Side-chain swaps in a nanobody against a Brucella thioesterase-like protein

The target is a thioesterase-like superfamily protein from Brucella.

Target sequence: MGHVNNAVYLRWVQEAVISYWQAKSSIENQAQLLWVALKHEISYHAPLFLNDSVEALVTATGMKGSRAFFTTTIKRSDDVATEVNSSWCCVDAETRRPRRIDENIARIFLPG

Starting nanobody, numbered sequentially rather than by an antibody scheme: EVQLVESGGGLVQPGGSLRLSCAASDYSPSIYLNGWYRQAPGKGREFVAAIKVDGDTAYADSVKGRFTISRDNSKNTVYLQMNSLRAEDTAVYYCAAQEFKYTIIMYWGQGTQVTVSS

The predicted pose of the binder on its target:
Amino acid sequence: MGHVNNAVYLRWVQEAVISYWQAKSSIENQAQLLWVALKHEISYHAPLFLNDSVEALVTATGMKGSRAFFTTTIKRSDDVATEVNSSWCCVDAETRRPRRIDENIARIFLPG
Amino acid sequence: EVQLVESGGGLVQPGGSLRLSCAASDYSPSIYLNGWYRQAPGKGREFVAAIKVDGDTAYADSVKGRFTISRDNSKNTVYLQMNSLRAEDTAVYYCAAQEFKYTIIMYWGQGTQVTVSS
Repeated sequence: MGHVNNAVYLRWVQEAVISYWQAKSSIENQAQLLWVALKHEISYHAPLFLNDSVEALVTATGMKGSRAFFTTTIKRSDDVATEVNSSWCCVDAETRRPRRIDENIARIFLPG
Repeated sequence: EVQLVESGGGLVQPGGSLRLSCAASDYSPSIYLNGWYRQAPGKGREFVAAIKVDGDTAYADSVKGRFTISRDNSKNTVYLQMNSLRAEDTAVYYCAAQEFKYTIIMYWGQGTQVTVSS
């Protein structure tokens, strides 16, 4: 009964990716661009319980056109419990239409 | 549900000043960012200024040094002080708020007209 249900994992992933965006992007970018999740592929390697102390690490793995790809690793201590591969669409905050991810923005997440 | 109402628009001469207000009907602790945007006739809506919950601000290059965004948390109101107004500032001004729970929800006001004309 202490298992984390699947809906909580999705919420964690979306919070982690959006928080990553908010931490790395400028206020101007946050005011003009939004992100819409398109797909999450979740691999459950070990069960997590509600009392577990967990950590989420987000890594950008690619960006092309209006799409961005992230891997979110949910760890208990140093052990990977869950891995999520996600695709997201960058949209204009006003029009909600897809918007190309400029190199300036890609560089925030895919550093050299 | 957050509702935003702008006020303070009007007609002003070049070089004049206006102060726009954006009152929120309900407080949400999940509001992360407030902003002002504007739309001139026949053009897309463009960013003007934003303020984060921590007080950090950003401005479009075209308004830096002339416009100031601020927030009064006791009144749930965001302000845009517009100084040294120019004809190019003529637009409908919209306030917006971003609420973050597990996704970002964007709320828009209905807009207030600012006209800068001789």

Every structure and every effect on binding here is a computational prediction, not a measurement.

The first variant swaps A to G at position 58, in the binder's CDR2, and is predicted to be a better binder than the starting design. A58 rests against target I27, whereas glycine only grazes I27 and E28. Next door, binder Y59 gains a backbone hydrogen bond to target E28, so losing the methyl group may let the backbone approach this helix more closely. This variant becomes the parent, the best design so far and the base for further swaps.

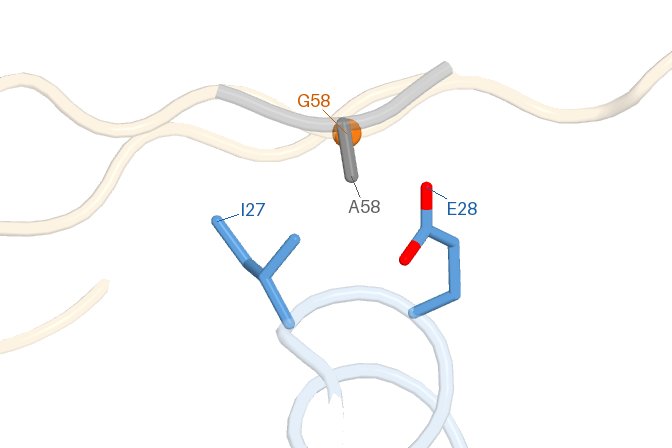
A to G at position 58 beside target I27 and E28, with the old side chain in gray, the new in orange and target residues in blue. Here and below, any dashes link polar atoms that lie close in one sampled model; the discussion ignores those that don't recur across predictions.

With K to Y at position 52, the prediction is that the variant binds far worse than the parent. K52 lies against target I27, but with tyrosine there is no reliable placement of the binder. A rigid ring may not fit where a slender, flexible lysine does. The parent keeps K52.

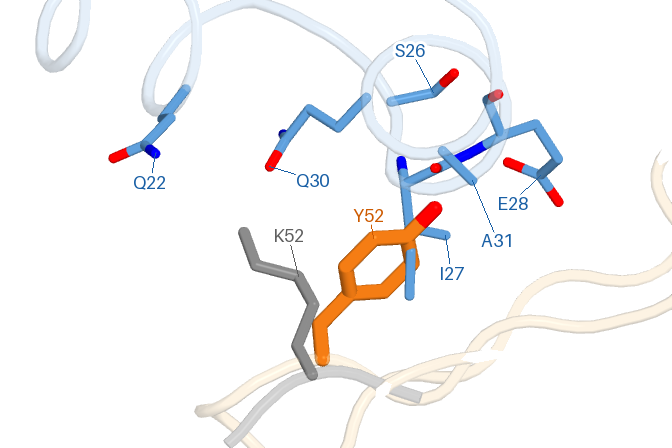
K to Y at position 52, overlaid on the parent's pose near target I27, Q30 and A31.

With G to L at position 58 and I to K at position 104 in place, the binder is expected to bind much less well. In the parent, G58 skims target I27 and E28, while I104 in CDR3 sits against target I18 and L34. The new contacts are uncertain. Leucine could crowd the helix, and lysine would bring a charge to a hydrophobic patch, so either could be responsible. Both are dropped.

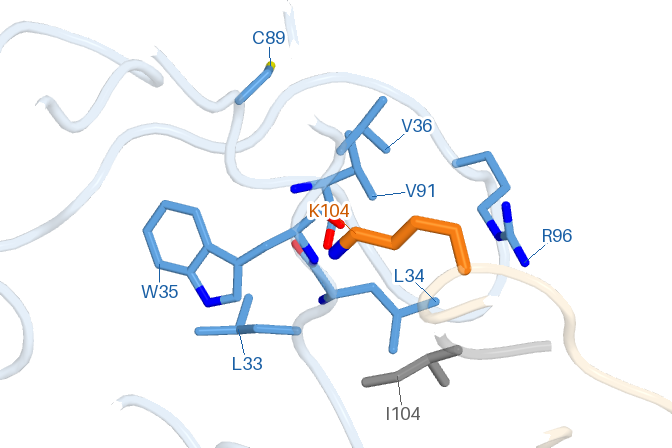
I to K at position 104, overlaid on the parent's pose near target L34 and W35.

Modeled next are Y to H at position 32 and F to V at position 100, which appear to leave binding about the same. In CDR1, H32 keeps tyrosine's contact with target Q22 and adds a hydrogen bond to it. In CDR3, F100 presses on target E15 and I18, while the smaller valine only brushes I18 and Q22. A gain may offset a loss, or both may matter little. The parent is unchanged.

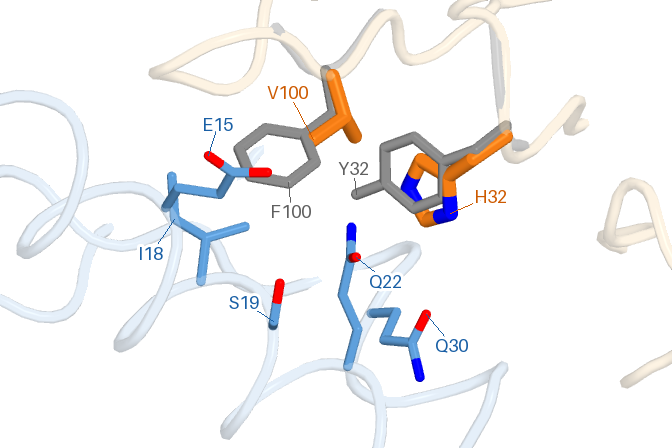
Y to H at position 32 and F to V at position 100, with target E15, I18 and Q22.

G to R at position 58 gives a variant computed to bind far more weakly than the parent. Glycine's light touch on target I27 and E28 gives way to a complex that cannot be modeled with confidence. Arginine might seem a natural partner for the acidic E28, but the likelier reading is that there is no room for it. G58 stays.

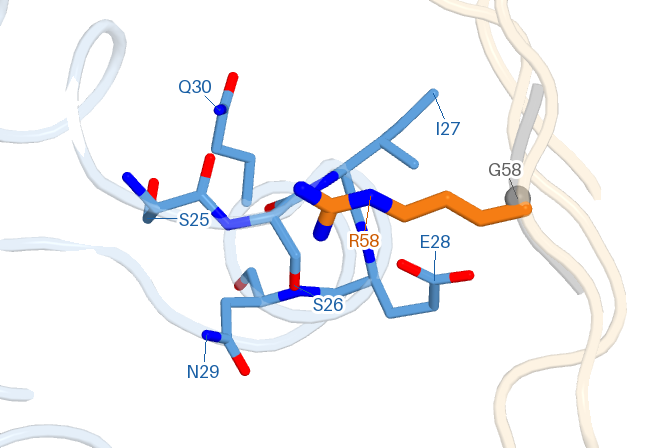
G to R at position 58, overlaid on the parent's pose beside target I27, E28 and N29.

The variant with L to H at position 33 and F to D at position 100 is predicted to be a far worse binder and is discarded. In the parent, L33 contacts target Q30 and A31, and F100 covers target E15 and I18. The variant has no dependable binding geometry. Both swaps make hydrophobic contact residues polar, and aspartate could also repel E15, but their effects cannot be separated.

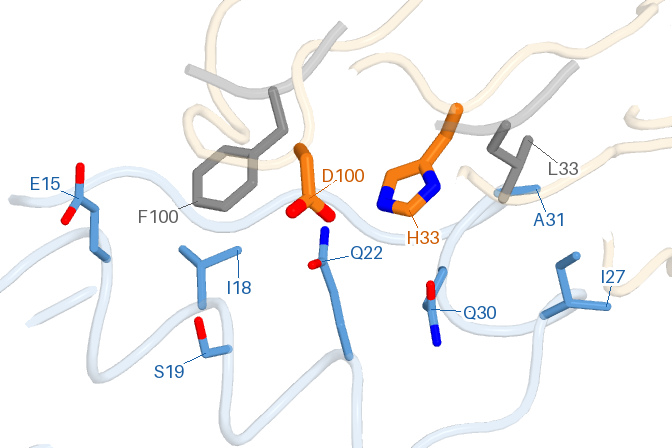
L to H at position 33 and F to D at position 100, with target E15, I18, Q30 and A31.

Swapping G to L at position 58 and F to I at position 100 makes binding much worse, according to the prediction. Where the binder would sit is unclear. Isoleucine remains hydrophobic but lacks the flat ring that meets target E15 and I18. Since the similar valine is tolerated alongside H32, suspicion falls more on leucine crowding target I27 and E28. Neither swap is kept.

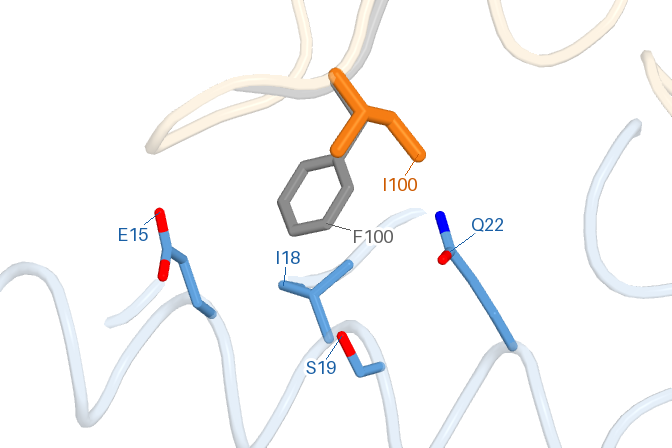
F to I at position 100, overlaid on the parent's pose near target E15, I18 and Q22.

Carrying Y to F at position 32 and A to S at position 50, the binder is expected to hold the target far less well. The parent's Y32 touches target Q22 and its A50 touches target I27, while the variant's contacts are unresolved. One swap removes a hydroxyl beside a polar residue, and the other adds one beside a hydrophobic residue. Either mismatch could matter, and the parent stands.

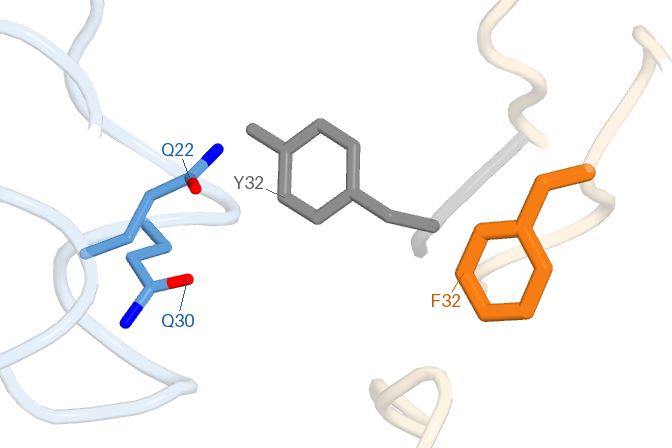
Y to F at position 32, overlaid on the parent's pose with target Q22 and Q30.

When Q to T at position 98 and F to Q at position 100 are modeled, they appear to impair binding severely. The parent's Q98 hydrogen bonds to the backbone of target Q30, and its F100 lies on target E15 and I18. No trustworthy arrangement emerges for the variant. Threonine may be too short to make that bond, and glutamine may cover I18 poorly. Both are set aside.

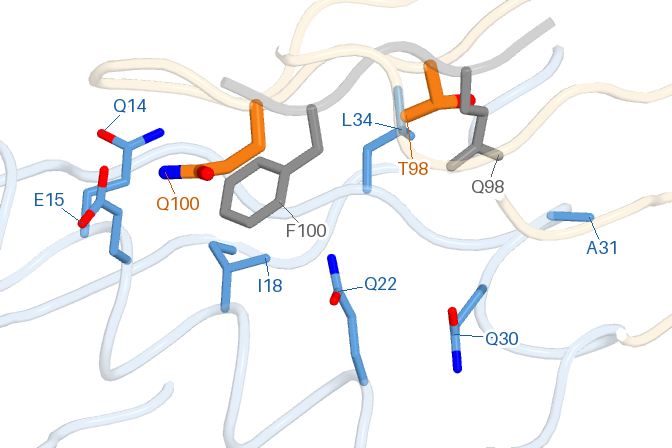
Q to T at position 98 and F to Q at position 100, with target E15, I18 and Q30.

Pairing K to Y at position 52 with I to V at position 104 gives far weaker computed binding, so the parent remains. The new interface is uncertain. Valine would offer target I18 and L34 one less carbon, but tyrosine beside target I27 already causes a large predicted loss alone. The result therefore says little about valine.

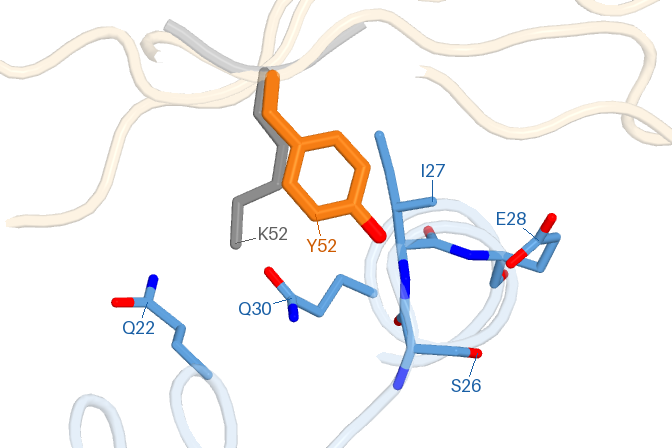
K to Y at position 52, overlaid on the parent's pose near target S26, I27 and E28.

The variant with Y to P at position 102 is predicted to be about as good a binder as the parent. Y102 leans on target R11 and makes a backbone hydrogen bond to target Q14. Proline lacks that bond but contacts target R11 and E15, which suggests that this part of CDR3 does not need an aromatic ring. With no clear gain, Y102 stays.

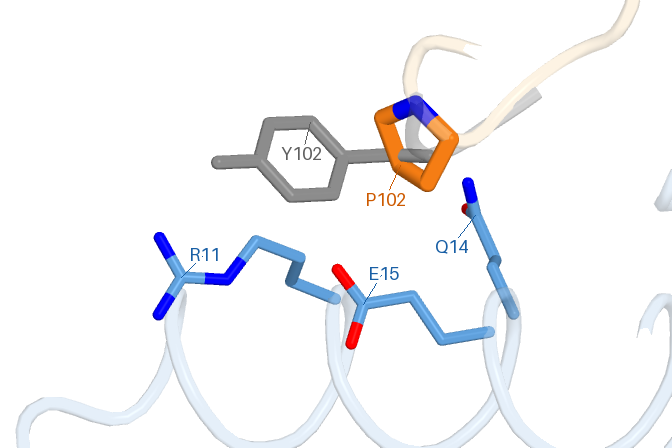
Y to P at position 102, with target R11, Q14 and E15.

For Y to Q at position 32 with Q to W at position 98, the prediction is better binding than the parent's. Q32 trades tyrosine's packing against target Q22 for a hydrogen bond. W98 preserves the bond to the backbone of target Q30 and adds contact with target A31, as suits a side chain with both an NH donor and a broad ring. Nearby, binder F100 exchanges target E15 for Q22, and binder Y37 gains a contact with target E94 as binder W108 loses one. Neither swap can take sole credit, and both enter the new parent.

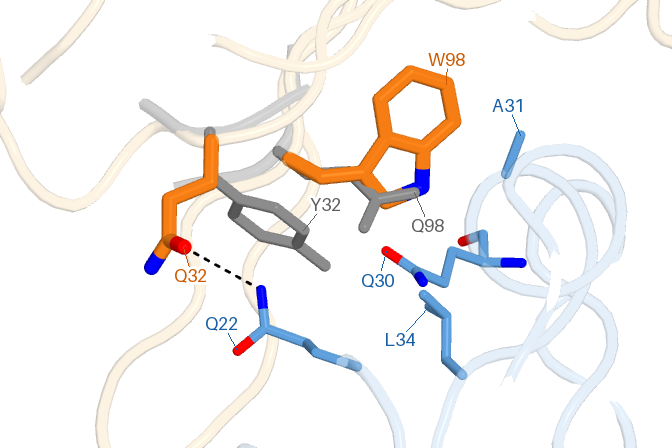
Y to Q at position 32 and Q to W at position 98, with target Q22, Q30 and A31.

With D to N at position 56 and G to E at position 58 in place, binding is expected to be far worse. Both parent residues lightly touch target I27, and the variant cannot be placed reliably. Glutamate would add bulk and a negative charge near target E28, a plausible cause, although asparagine may contribute. Neither is carried forward.

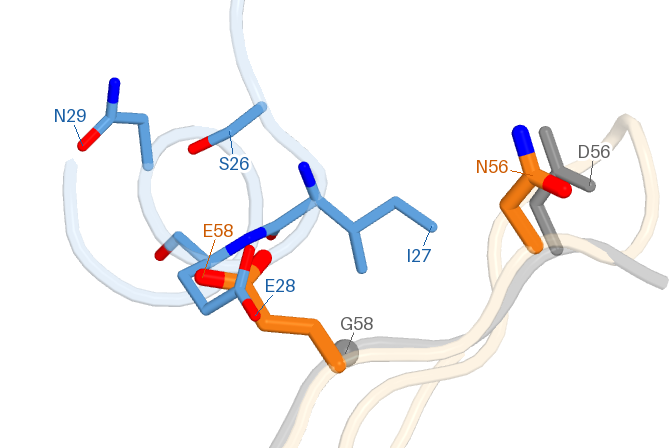
D to N at position 56 and G to E at position 58, overlaid on the parent's pose beside target I27 and E28.

Modeled together, T to G at position 57 and I to T at position 105 appear to enhance binding. Binder residue 57 only grazes target I27 before and after, and residue 105 has no consistent target contact in either form. The contacts do not explain this gain. The variant becomes the parent, with both swaps.

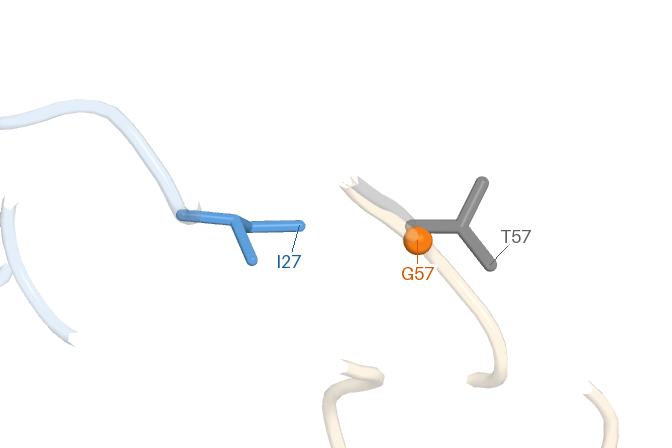
T to G at position 57, beside target I27.

D to Y at position 56 with F to A at position 100 is computed to bind much more weakly than the parent. Y56 makes fuller contact with target I27 than aspartate does. However, where F100 rests on target I18 and Q22, alanine scarcely reaches Q22, and binder W98 loses its hydrogen bond to the backbone of target Q30. The phenyl ring may help support neighboring contacts, though the pair does not isolate its role. Both swaps are dropped.

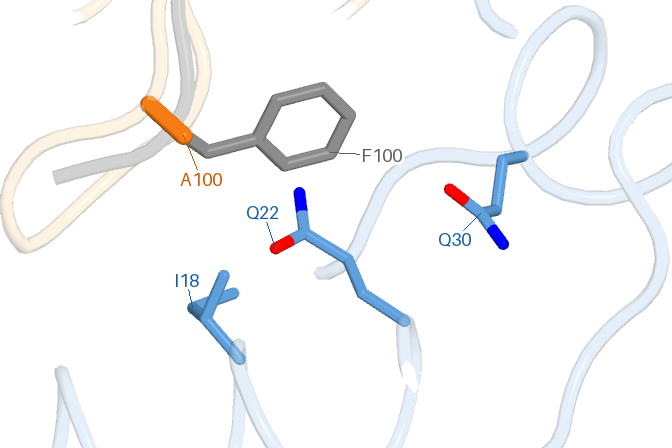
F to A at position 100, with target I18, Q22 and Q30.

The variant with A to S at position 50 and G to E at position 58 is predicted to be a far worse binder and is not kept. The parent's A50 brushes target I27 and A31, and its G58 brushes target I27 and E28. The new contacts cannot be read with confidence. Each swap also appears in an earlier unfavorable pair, consistent with this helix tolerating little added bulk or polarity, but neither is tested alone.

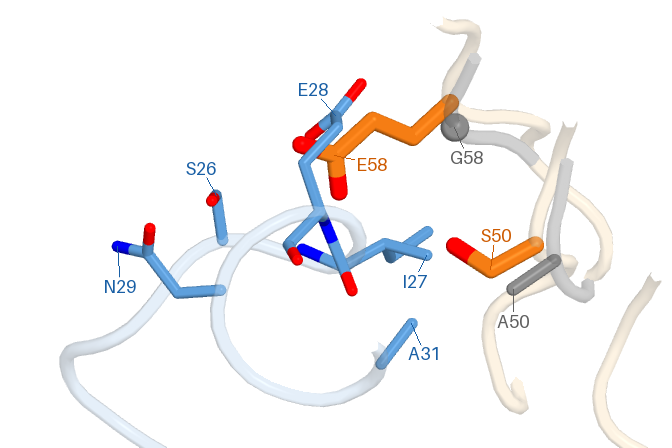
A to S at position 50 and G to E at position 58, overlaid on the parent's pose near target I27, E28 and A31.

Swapping D to V at position 56 and G to F at position 58 leaves binding far worse, according to the prediction. The parent's light contacts around target I27 give way to no well-defined interface. Hydrophobic side chains might seem suited to I27, but leucine, arginine, glutamate and phenylalanine at position 58 all accompany large losses, which points to size as the shared problem. The parent is retained.

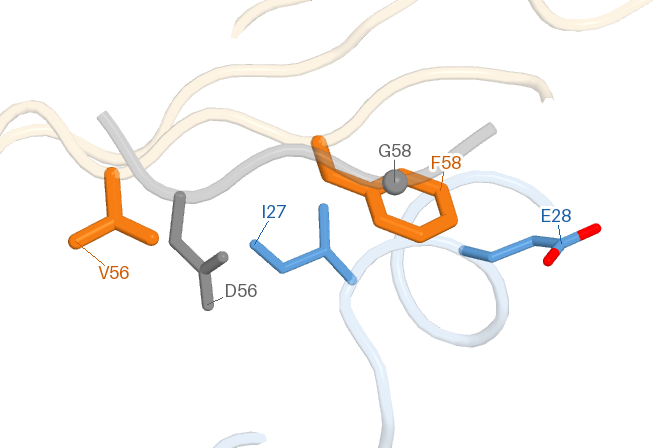
D to V at position 56 and G to F at position 58, with target I27 and E28.

With W to Q at position 98 and M to T at position 106, the binder is expected to bind far worse, and its placement is uncertain. In the parent, W98 engages target Q30 and A31, while M106 nestles against target L34 and A93. Earlier parents form a defined complex with Q98, so replacing the long, nonpolar methionine may account for part of the loss. Neither swap is adopted.

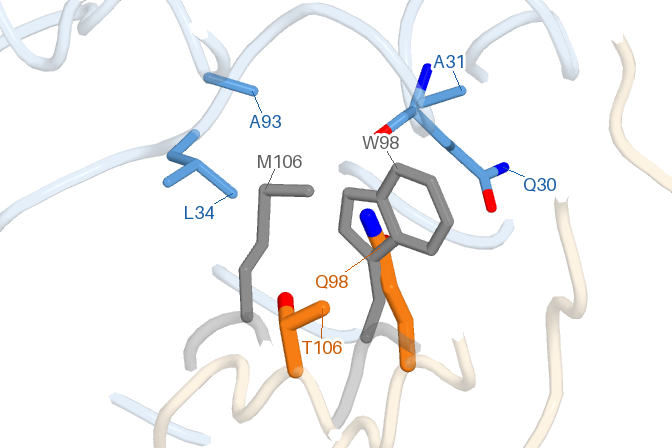
W to Q at position 98 and M to T at position 106, with target Q30, A31, L34 and A93.

The best design overall carries Y to Q at position 32, T to G at position 57, A to G at position 58, Q to W at position 98 and I to T at position 105. It is predicted to bind far better than the starting nanobody, with a confidently modeled interface.

Final sequence: EVQLVESGGGLVQPGGSLRLSCAASDYSPSIQLNGWYRQAPGKGREFVAAIKVDGDGGYADSVKGRFTISRDNSKNTVYLQMNSLRAEDTAVYYCAAWEFKYTITMYWGQGTQVTVSS

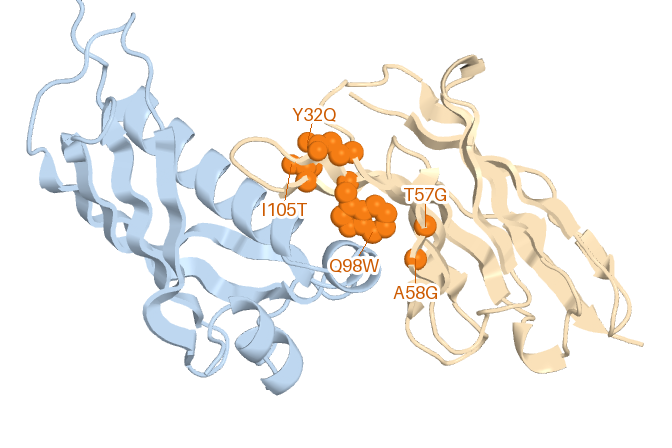
The whole final complex, with the target in pale blue, the binder in pale orange and side chains that differ from the start as orange spheres.

Against this target, the predictions favor a binder that fits closely along the helix bearing I27, E28, Q30 and A31. Glycine suits binder position 58, apparently by allowing the Y59 backbone bond to target E28, and lysine is preferred to tyrosine at position 52. Binder Q32 and W98 are favored as a pair, hydrogen bonding to target Q22 and the Q30 backbone, respectively. Binder G57 and T105 are also favored together, for unclear reasons.

The favored design keeps hydrophobic side chains at binder positions 33, 100, 104 and 106, covering target I18, A31, L34 and A93. Its framework residues Y37, R45 and F47 also contact the target but are untested, while its position 102 accepts proline as well as tyrosine. The clearest things to avoid are bulk at position 58 and tyrosine at position 52. On the weaker evidence of paired swaps, the predictions also disfavor alanine or polar residues at position 100, and polar or charged replacements at positions 33, 50, 104 and 106.